# Mutating a nanobody against a response regulator

The target is a two-component system response regulator from Verrucomicrobiota, possibly a single domain of it: MKQRLLIVDDEPQIRELLGMFLEQKGFEIYRAGTAQECLDRVKASHPDLVVLDINLAGEDGLEVLVQIKELRPITKVVMLTGMGFLEDLLKEALNKGADGYVSKVLPMDELLAAIRRILPAA

The starting nanobody, numbered sequentially along its chain: QVQLVESGGGSVQAGGSLRLSCAASGSISNVYAFGWFRQAPGKEREGVAALDLIEDETYYANSVKGRFTVSLDNAKNTVYLQMNSLKPEDTALYYCAAVTTERNPSGELGLKFYWGQGTQVTVSA

The two are predicted to dock like this:
């Protein structure tokens, strides 16, 4: 019944903060701290949407995005960046199949708005 | 630079209450959220409650909803965690955190977490 979100970020405090926020908004939350954990969770839990940090502890989140889409094309992906506005990075994410792109430094309601725009009501 | 000092921890029987305090000082104008986290022995640190200063909202872990309340006294720059109906599972070291936006050396904005030293809460059956 609840839509399932996978939060992928190498910083545990960010995963926990975003997790508390999104759980309170009615989502079921899964967590991953590495690319391999992310892919394992996509296979095992079939999340409806992945919130994917673009910079994942020395791993390229855009490569992980491509792998998620190869594994399950219907899984939605919102890229999360801690960087300022980077027009080229946005274009690359969209070209690789990202469904959205949000900055970590904006209010968390911006992430929620992006998620709700992408995921229709169940 | 944000400095955080927790207090108010202690021992209590199940069903009891405690109120934790977190005094914030230093460069606090950039703080966009305060949070309470906890860590039991042998477990990862987990989020407990957060106060979002941008949206003026509070968030709670499901395990503490309805029992814990986070609040801020702006005049004292002090964040509180009121903990009611305490359970043995709430036993942990509780940390206050402040979340700021700061530029890294390359000039890009990023999130920074500042942590207190922690205050112990022990709940006996």
């Amino acid at each position: 019944m609840k839509q399932r979100l996978l939060i992928v970020d190498d910083e545990p405090q960010i995963r926990e903060l975003l997790g508390m926020f999104l759980e309170q908004k009615g989502f079921e939350i899964y967590r991953a701290g590495t690319a391999q954990e992310c892919l394992d969770r996509v296979k095992a839990s079939h999340p409806d949407l992945v919130v994917l940090d673009i910079n994942l502890a020395g791993e390229d989140g855009l490569e992980v995005l491509v792998q998620i889409k190869e594994l399950r094309p219907i899984t939605k992906v919102v890229m999360l960046t801690g960087m300022g506005f980077l027009e080229d990075l946005l274009k690359e994410a969209l070209n690789k199949g990202a469904d959205g792109y949000v900055s970590k430094v904006l209010p968390m309601d911006e992430l929620l708005a992006a998620i709700r725009r992408i995921l229709p009501a169940a | 630079q944000v400095q955080l000092v927790e207090s108010g921890g202690g021992s209590v029987q199940a069903g009891g209450s405690l109120r934790l305090s977190c005094a914030a000082s230093g460069s606090i104008s950039n703080v966009y959220a305060f949070g309470w986290f906890r860590q039991a022995p042998g477990k990862e640190r987990e989020g407990v409650a957060a106060l979002d200063l941008i949206e003026d909202e509070t968030y709670y872990a499901n395990s503490v909803k309805g029992r814990f309340t986070v609040s801020l006294d702006n005049a004292k720059n002090t964040v509180y965690l009121q903990m009611n109906s305490l359970k043995p599972e709430d036993t942990a070291l509780y940390y206050c955190a402040a979340v700021t936006t700061e530029r890294n050396p390359s000039g890009e904005l990023g999130l920074k977490f500042y942590w207190g030293q922690g205050t112990q809460v022990t709940v006996s059956a």

All structures here are computed, and every gain, loss or tie in binding is a prediction rather than a measurement.

## 1. S106→R + G110→E

In the binder's CDR3, S106 has no steady contact and G110 grazes target G82 and V105. Predicted affinity turns out essentially unchanged, so the starting design remains the template, the best design so far.

R106 finds no partner and E110 only brushes target V105, which probably explains the tie. Binder L109 trades packing on target V105 for a backbone hydrogen bond with M83.

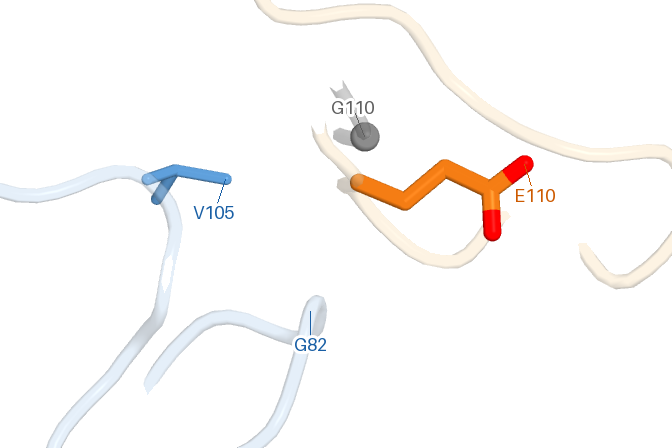
Close-up of G110→E near target G82 and V105, with the old side chain gray, the new one orange and target residues blue. Throughout, dashed lines are the polar contacts of just the one model drawn; a bond that most other predictions lack is treated as absent in the text.

## 2. D52→V + T58→Q + F113→W

In CDR2, D52 grazes target M108 and T58 hydrogen-bonds through its backbone to Q24. CDR3's F113 rests on target Q13 and I14. Set against the template, the variant is a far weaker predicted binder.

No reliable complex emerges. The larger tryptophan might not fit, but any of the mutations could be responsible.

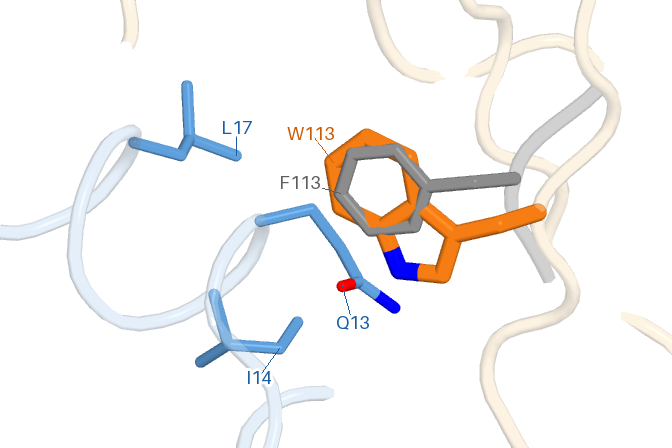
F113→W beside target Q13, I14 and L17.

## 3. Y32→K + A33→I

In CDR1, Y32 skims target K104, L106 and M108, while A33 makes no lasting contact. Modelled binding comes out far stronger, and this variant becomes the template.

K32 hydrogen-bonds to the backbone of target V105, and I33 packs against L17 and M108. Isoleucine plausibly reaches a hydrophobic surface that alanine is too short to cover, though the two contributions cannot be separated.

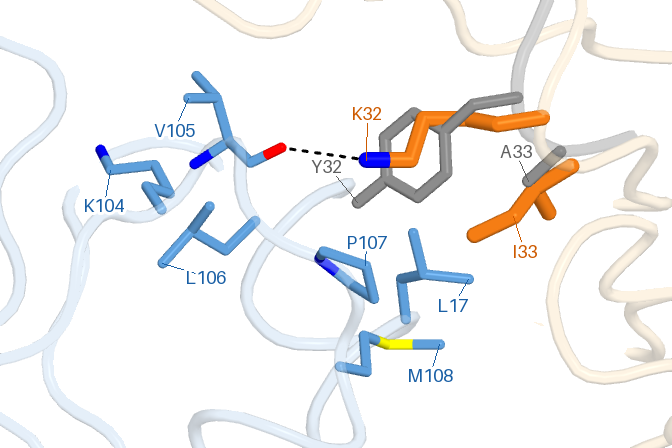
Y32→K + A33→I with target L17, V105 and M108.

## 4. D52→F + E55→D

Binder D52 grazes target M108, and E55, also in CDR2, lies against the like-charged target D109. The pair sharply lowers predicted affinity, so the template stays.

F52 gains no real contact and D55 loses touch with the target. Binder K32 loses its hydrogen bond and I54 leaves target P107, suggesting that the neighboring loops are disturbed.

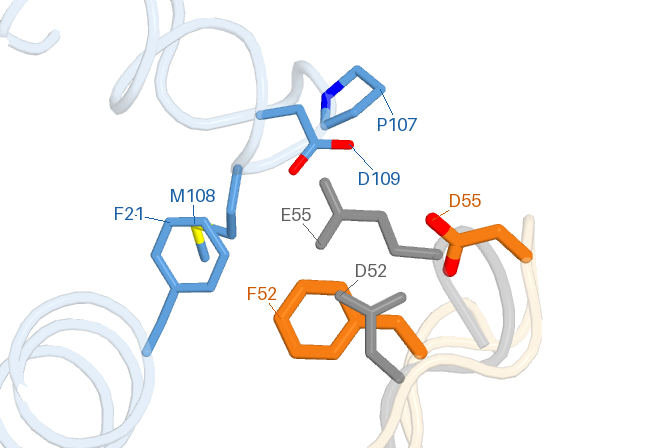
E55→D + D52→F near target F21, P107, M108 and D109.

## 5. E55→K + L109→W + F113→S

Binder E55 adjoins target D109. In CDR3, L109 covers target V105 and F113 covers Q13 and I14. Computed affinity turns out far lower, and the mutations are dropped.

The binder has no dependable placement. Lysine could in principle pair with target D109, but losing the phenyl ring or adding bulk at binder position 109 may outweigh any benefit.

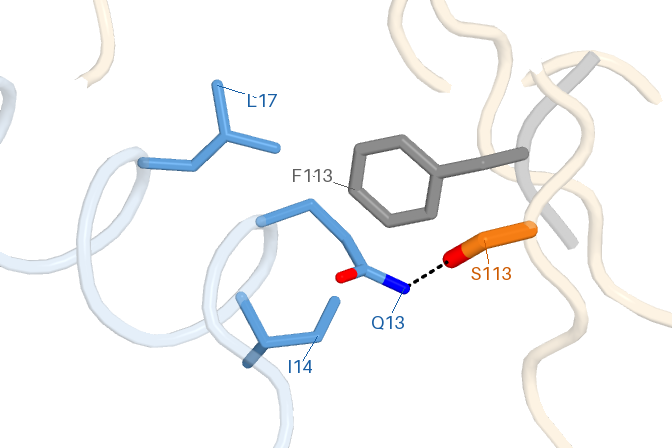
F113→S beside target Q13, I14 and L17.

## 6. Y59→V + F113→V

CDR2's Y59 spans target M20, F21, Q24 and M108, and binder F113 sits on Q13 and I14. This variant is expected to bind far more weakly than the template, which is kept.

The valines retain those partners except M108, and binder F37 and A50 gain contacts, but binder K32 and N62 lose hydrogen bonds to target V105 and E23. Small side chains probably cover less surface and let the binder shift.

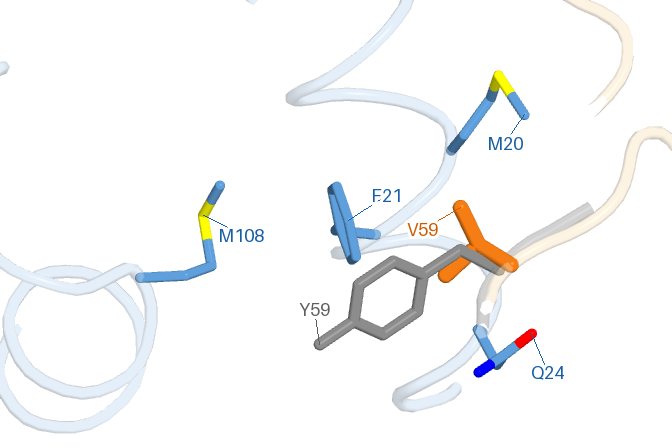
Y59→V with target M20, F21, Q24 and M108.

## 7. I33→V + E57→K

Binder I33 contacts target L17 and M108, while CDR2's E57 forms a salt bridge with target K25. Predicted binding comes out far weaker, leaving the template in place.

The complex cannot be modelled with confidence. Lysine would likely repel target K25, and valine would offer less hydrophobic reach.

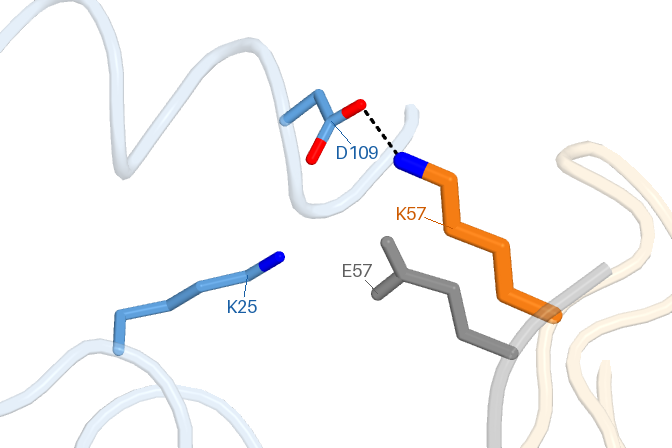
E57→K near target K25 and D109.

## 8. E55→L + T101→V + E108→D

Binder E55 sits against target D109. In CDR3, T101 contacts target V105 and E108 grazes M83. Together the mutations raise predicted affinity, and all three enter the template.

L55 packs on target M108 and D109, V101 stays on V105, and D108 has no steady contact. Replacing charge repulsion with nonpolar packing at position 55 is a plausible explanation, although it is not tested alone.

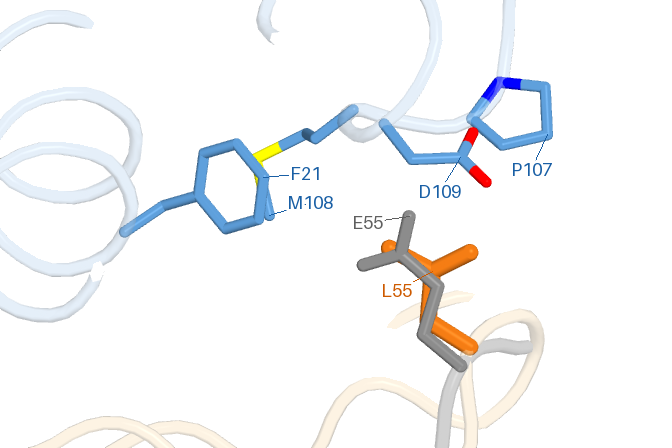
E55→L with target F21, P107, M108 and D109.

## 9. T58→Y + V101→A

Binder T58 hydrogen-bonds to target Q24, and V101 touches target V105. Predicted affinity turns out about the same, so the template stands.

Both contacts survive, though binder N62 loses its bond to target E23. Position 58 binds through its backbone, which may explain why a much larger side chain is tolerated.

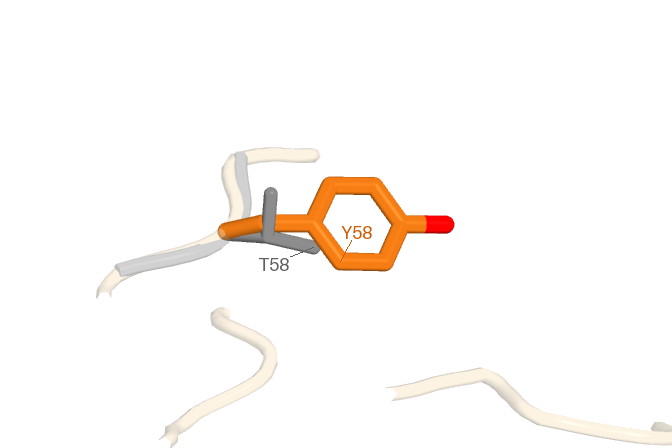
T58→Y, with no target residue near enough to be drawn.

## 10. K32→E + L55→D + V101→A

Binder K32 bonds to the backbone of target V105, V101 packs on that residue, and L55 lies on target M108 and D109. The variant is a far weaker modelled binder and is discarded.

E32 loses contact, and D55 brings negative charge back beside target D109. A101 keeps its contact and was tolerated in variant 9, so the acidic residues are the likelier cause.

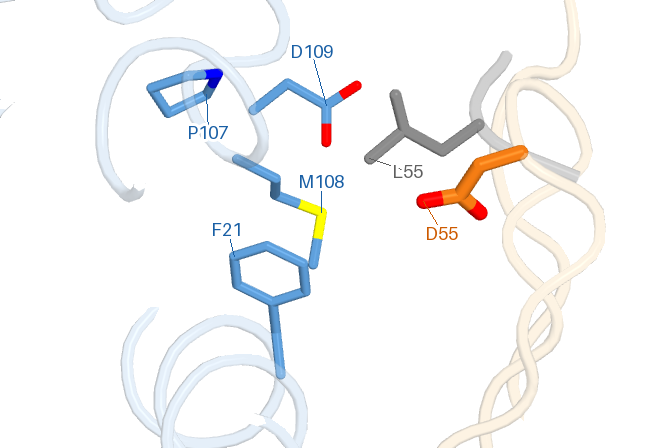
L55→D near target F21, P107, M108 and D109.

## 11. K32→S + I54→L + D108→E

Binder K32 holds the backbone of target V105, CDR2's I54 rests on target P107, and D108 has no steady partner. Computed binding comes out about equal to the template's, and nothing is adopted.

L54 stays on target P107, E108 grazes M83, and S32 loses the hydrogen bond. That bond may be dispensable, or offset by binder L111's new packing on target K104 and V105.

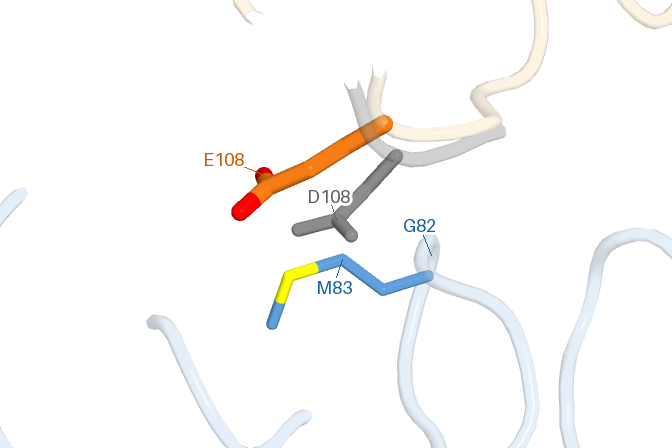
D108→E beside target G82 and M83.

## 12. I54→V + L55→F + L109→M

Binder I54 contacts target P107, L55 contacts M108 and D109, and CDR3's L109 contacts V105. The combination lowers predicted affinity and is not kept.

M109 adds target M83, but V54 hardly reaches P107, and F55 lies on P107 and D109, leaving M108. Binder E57 nears target D109 and K32 loses its bond. The rigid ring may fit less well than leucine.

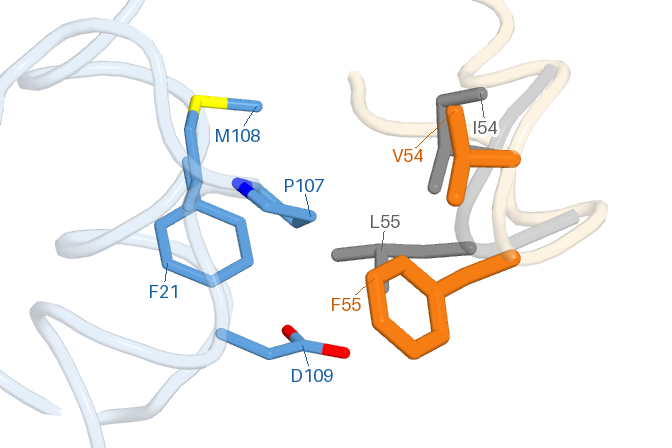
L55→F + I54→V with target F21, P107, M108 and D109.

## 13. D52→G + Y59→I

Binder D52 brushes target M108, while Y59 covers M20, F21, Q24 and M108. Expected affinity turns out lower, so the template holds.

G52 has no steady contact, and I59 keeps only target M20 and F21. Binder L55 also leaves target M108, and K32 loses its bond. Isoleucine seems too small to replace tyrosine, though glycine may also loosen the loop.

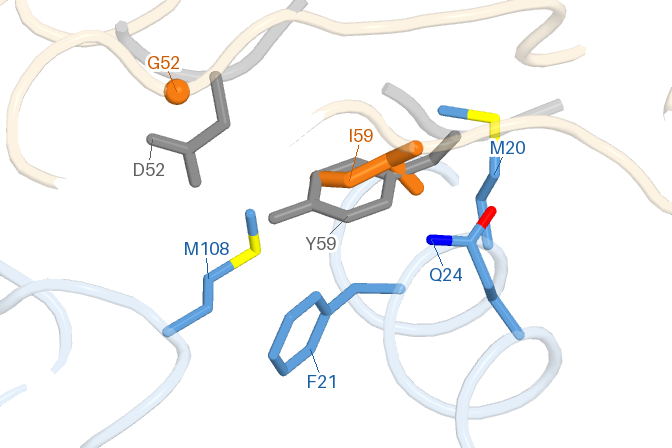
Y59→I + D52→G with target M20, F21, Q24 and M108.

## 14. I33→Q + L55→F + D108→L

Binder I33 packs on target L17, L55 lies on target M108 and D109, and D108 is unengaged. This variant is predicted to bind far more weakly and is set aside.

Q33 only skims target L17 and M108, F55 again exchanges M108 for P107, and L108 reaches M83. The drop exceeds that of variant 12, which shares F55, hinting that polar glutamine suits this hydrophobic patch poorly.

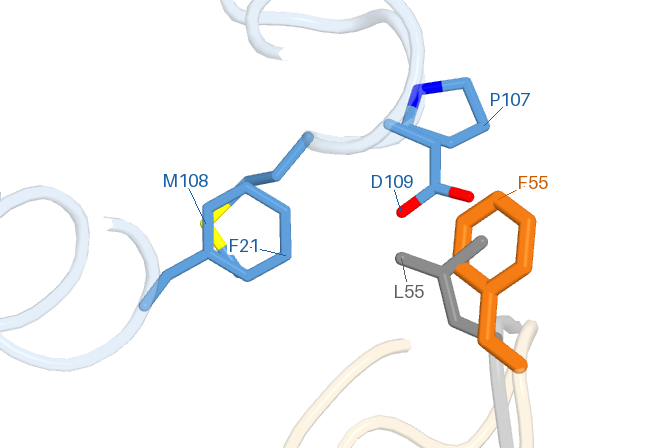
L55→F near target F21, P107, M108 and D109.

## 15. F34→Y + D108→E + G110→E

Neither CDR1's F34 nor CDR3's D108 contacts the target steadily, and binder G110 grazes target V105. Modelled binding comes out about level, and the template is retained.

Y34 remains unengaged, E108 packs on target M83, and E110 brushes G82 and V105. These peripheral contacts apparently add little.

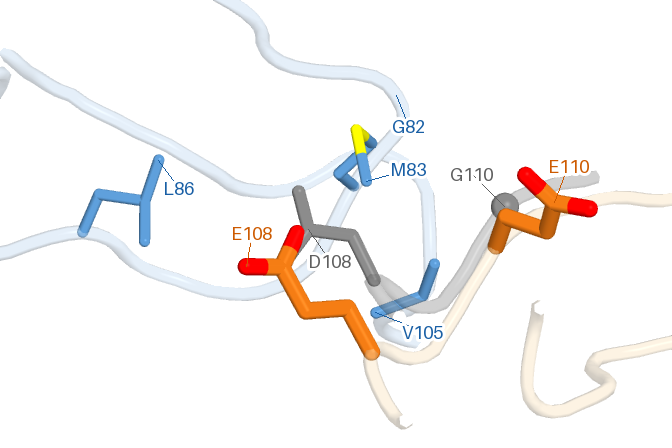
D108→E + G110→E near target G82, M83, L86 and V105.

## 16. L55→E + E57→D + L109→Y

Binder L55 touches target M108 and D109, E57 pairs with target K25, and binder L109 rests on V105. These mutations reduce predicted affinity, so the template stays.

D57 preserves the salt bridge, but E55 puts like charge beside target D109, Y109 only skims G82, M83 and V105, and binder Y59 leaves M108. Repulsion and poorer packing probably both contribute.

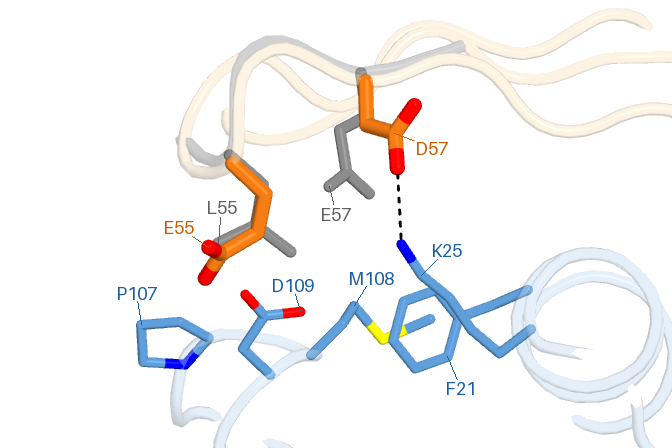
L55→E + E57→D with target K25, M108 and D109.

## 17. Y59→V + D108→I + F113→I

Binder Y59 spans target M20, F21, Q24 and M108, D108 lacks a partner, and F113 covers target Q13 and I14. Computed affinity turns out lower, and the variant is dropped.

I113 keeps both partners and I108 gains target M83, but V59 misses M108 and binder K32 loses its bond. As in variant 6, smaller aliphatic groups appear to be poor substitutes for the rings.

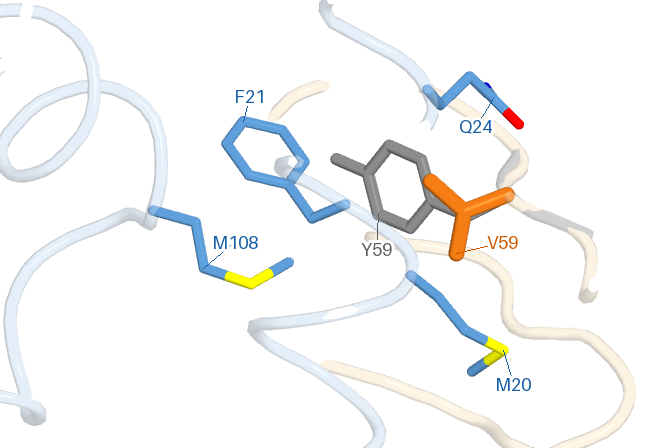
Y59→V beside target M20, F21, Q24 and M108.

## 18. K32→Y + I54→W

Binder K32 bonds to the backbone of target V105, and I54 sits on target P107. The variant is a roughly equivalent predicted binder, so the template remains.

Y32 merely grazes target K104, while W54 covers L106 and P107. Restoring tyrosine without a clear cost hints that I33 matters more in variant 3, although tryptophan could be compensating.

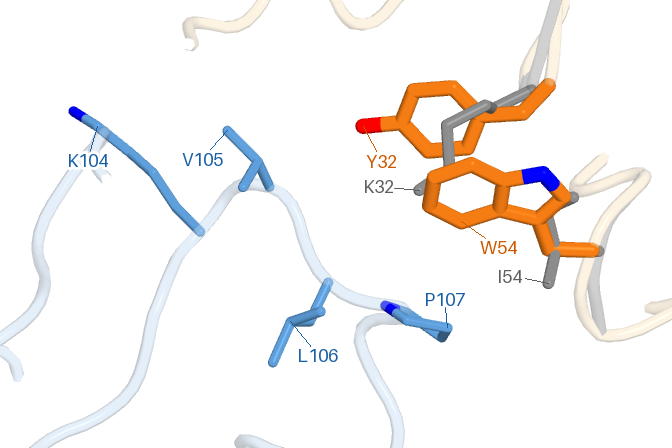
I54→W + K32→Y with target K104, V105, L106 and P107.

## What this target wants from a binder

The best design is variant 8, which carries Y32→K + A33→I + E55→L + T101→V + E108→D and is predicted to bind far more strongly than the start: QVQLVESGGGSVQAGGSLRLSCAASGSISNVKIFGWFRQAPGKEREGVAALDLILDETYYANSVKGRFTVSLDNAKNTVYLQMNSLKPEDTALYYCAAVTVERNPSGDLGLKFYWGQGTQVTVSA

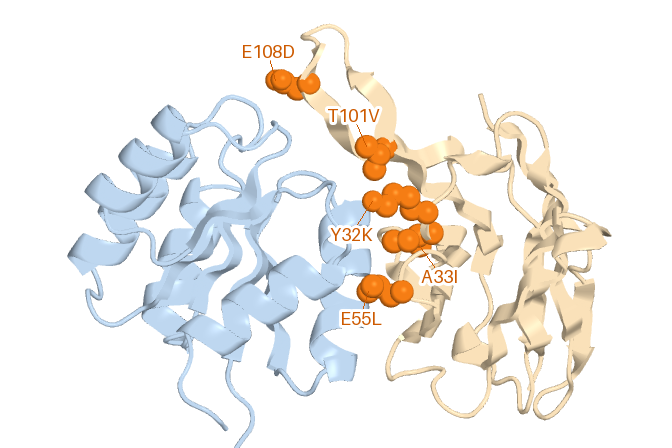
The final complex, with the target pale blue, the binder pale orange and side chains that differ from the start as orange spheres.

Although no mutation is tested alone, the predictions favor broad nonpolar coverage: binder I33 on target L17, Y59 across target M20, F21, Q24 and M108, and F113 on target Q13 and I14. They favor leucine at binder position 55, beside target M108 and D109, a sizeable hydrophobic residue at 54 over target P107, and an acid at 57 facing target K25.

Binder V101 and L109 cover target V105, framework F37 and W115 contact target Q13, and the backbones of binder G47, T58 and Y60 bond to target E16 and Q24. Binder positions 34, 58, 101, 106, 108 and 110 tolerate some change, as does 32, where serine and tyrosine both appear in ties.

The predictions argue against an acid or phenylalanine at binder position 55, a charge reversal at 57, and a smaller or polar residue at 33. Every variant that replaces binder D52, Y59, L109 or F113 also fares worse, though for the barely engaged D52 the contacts do not explain why.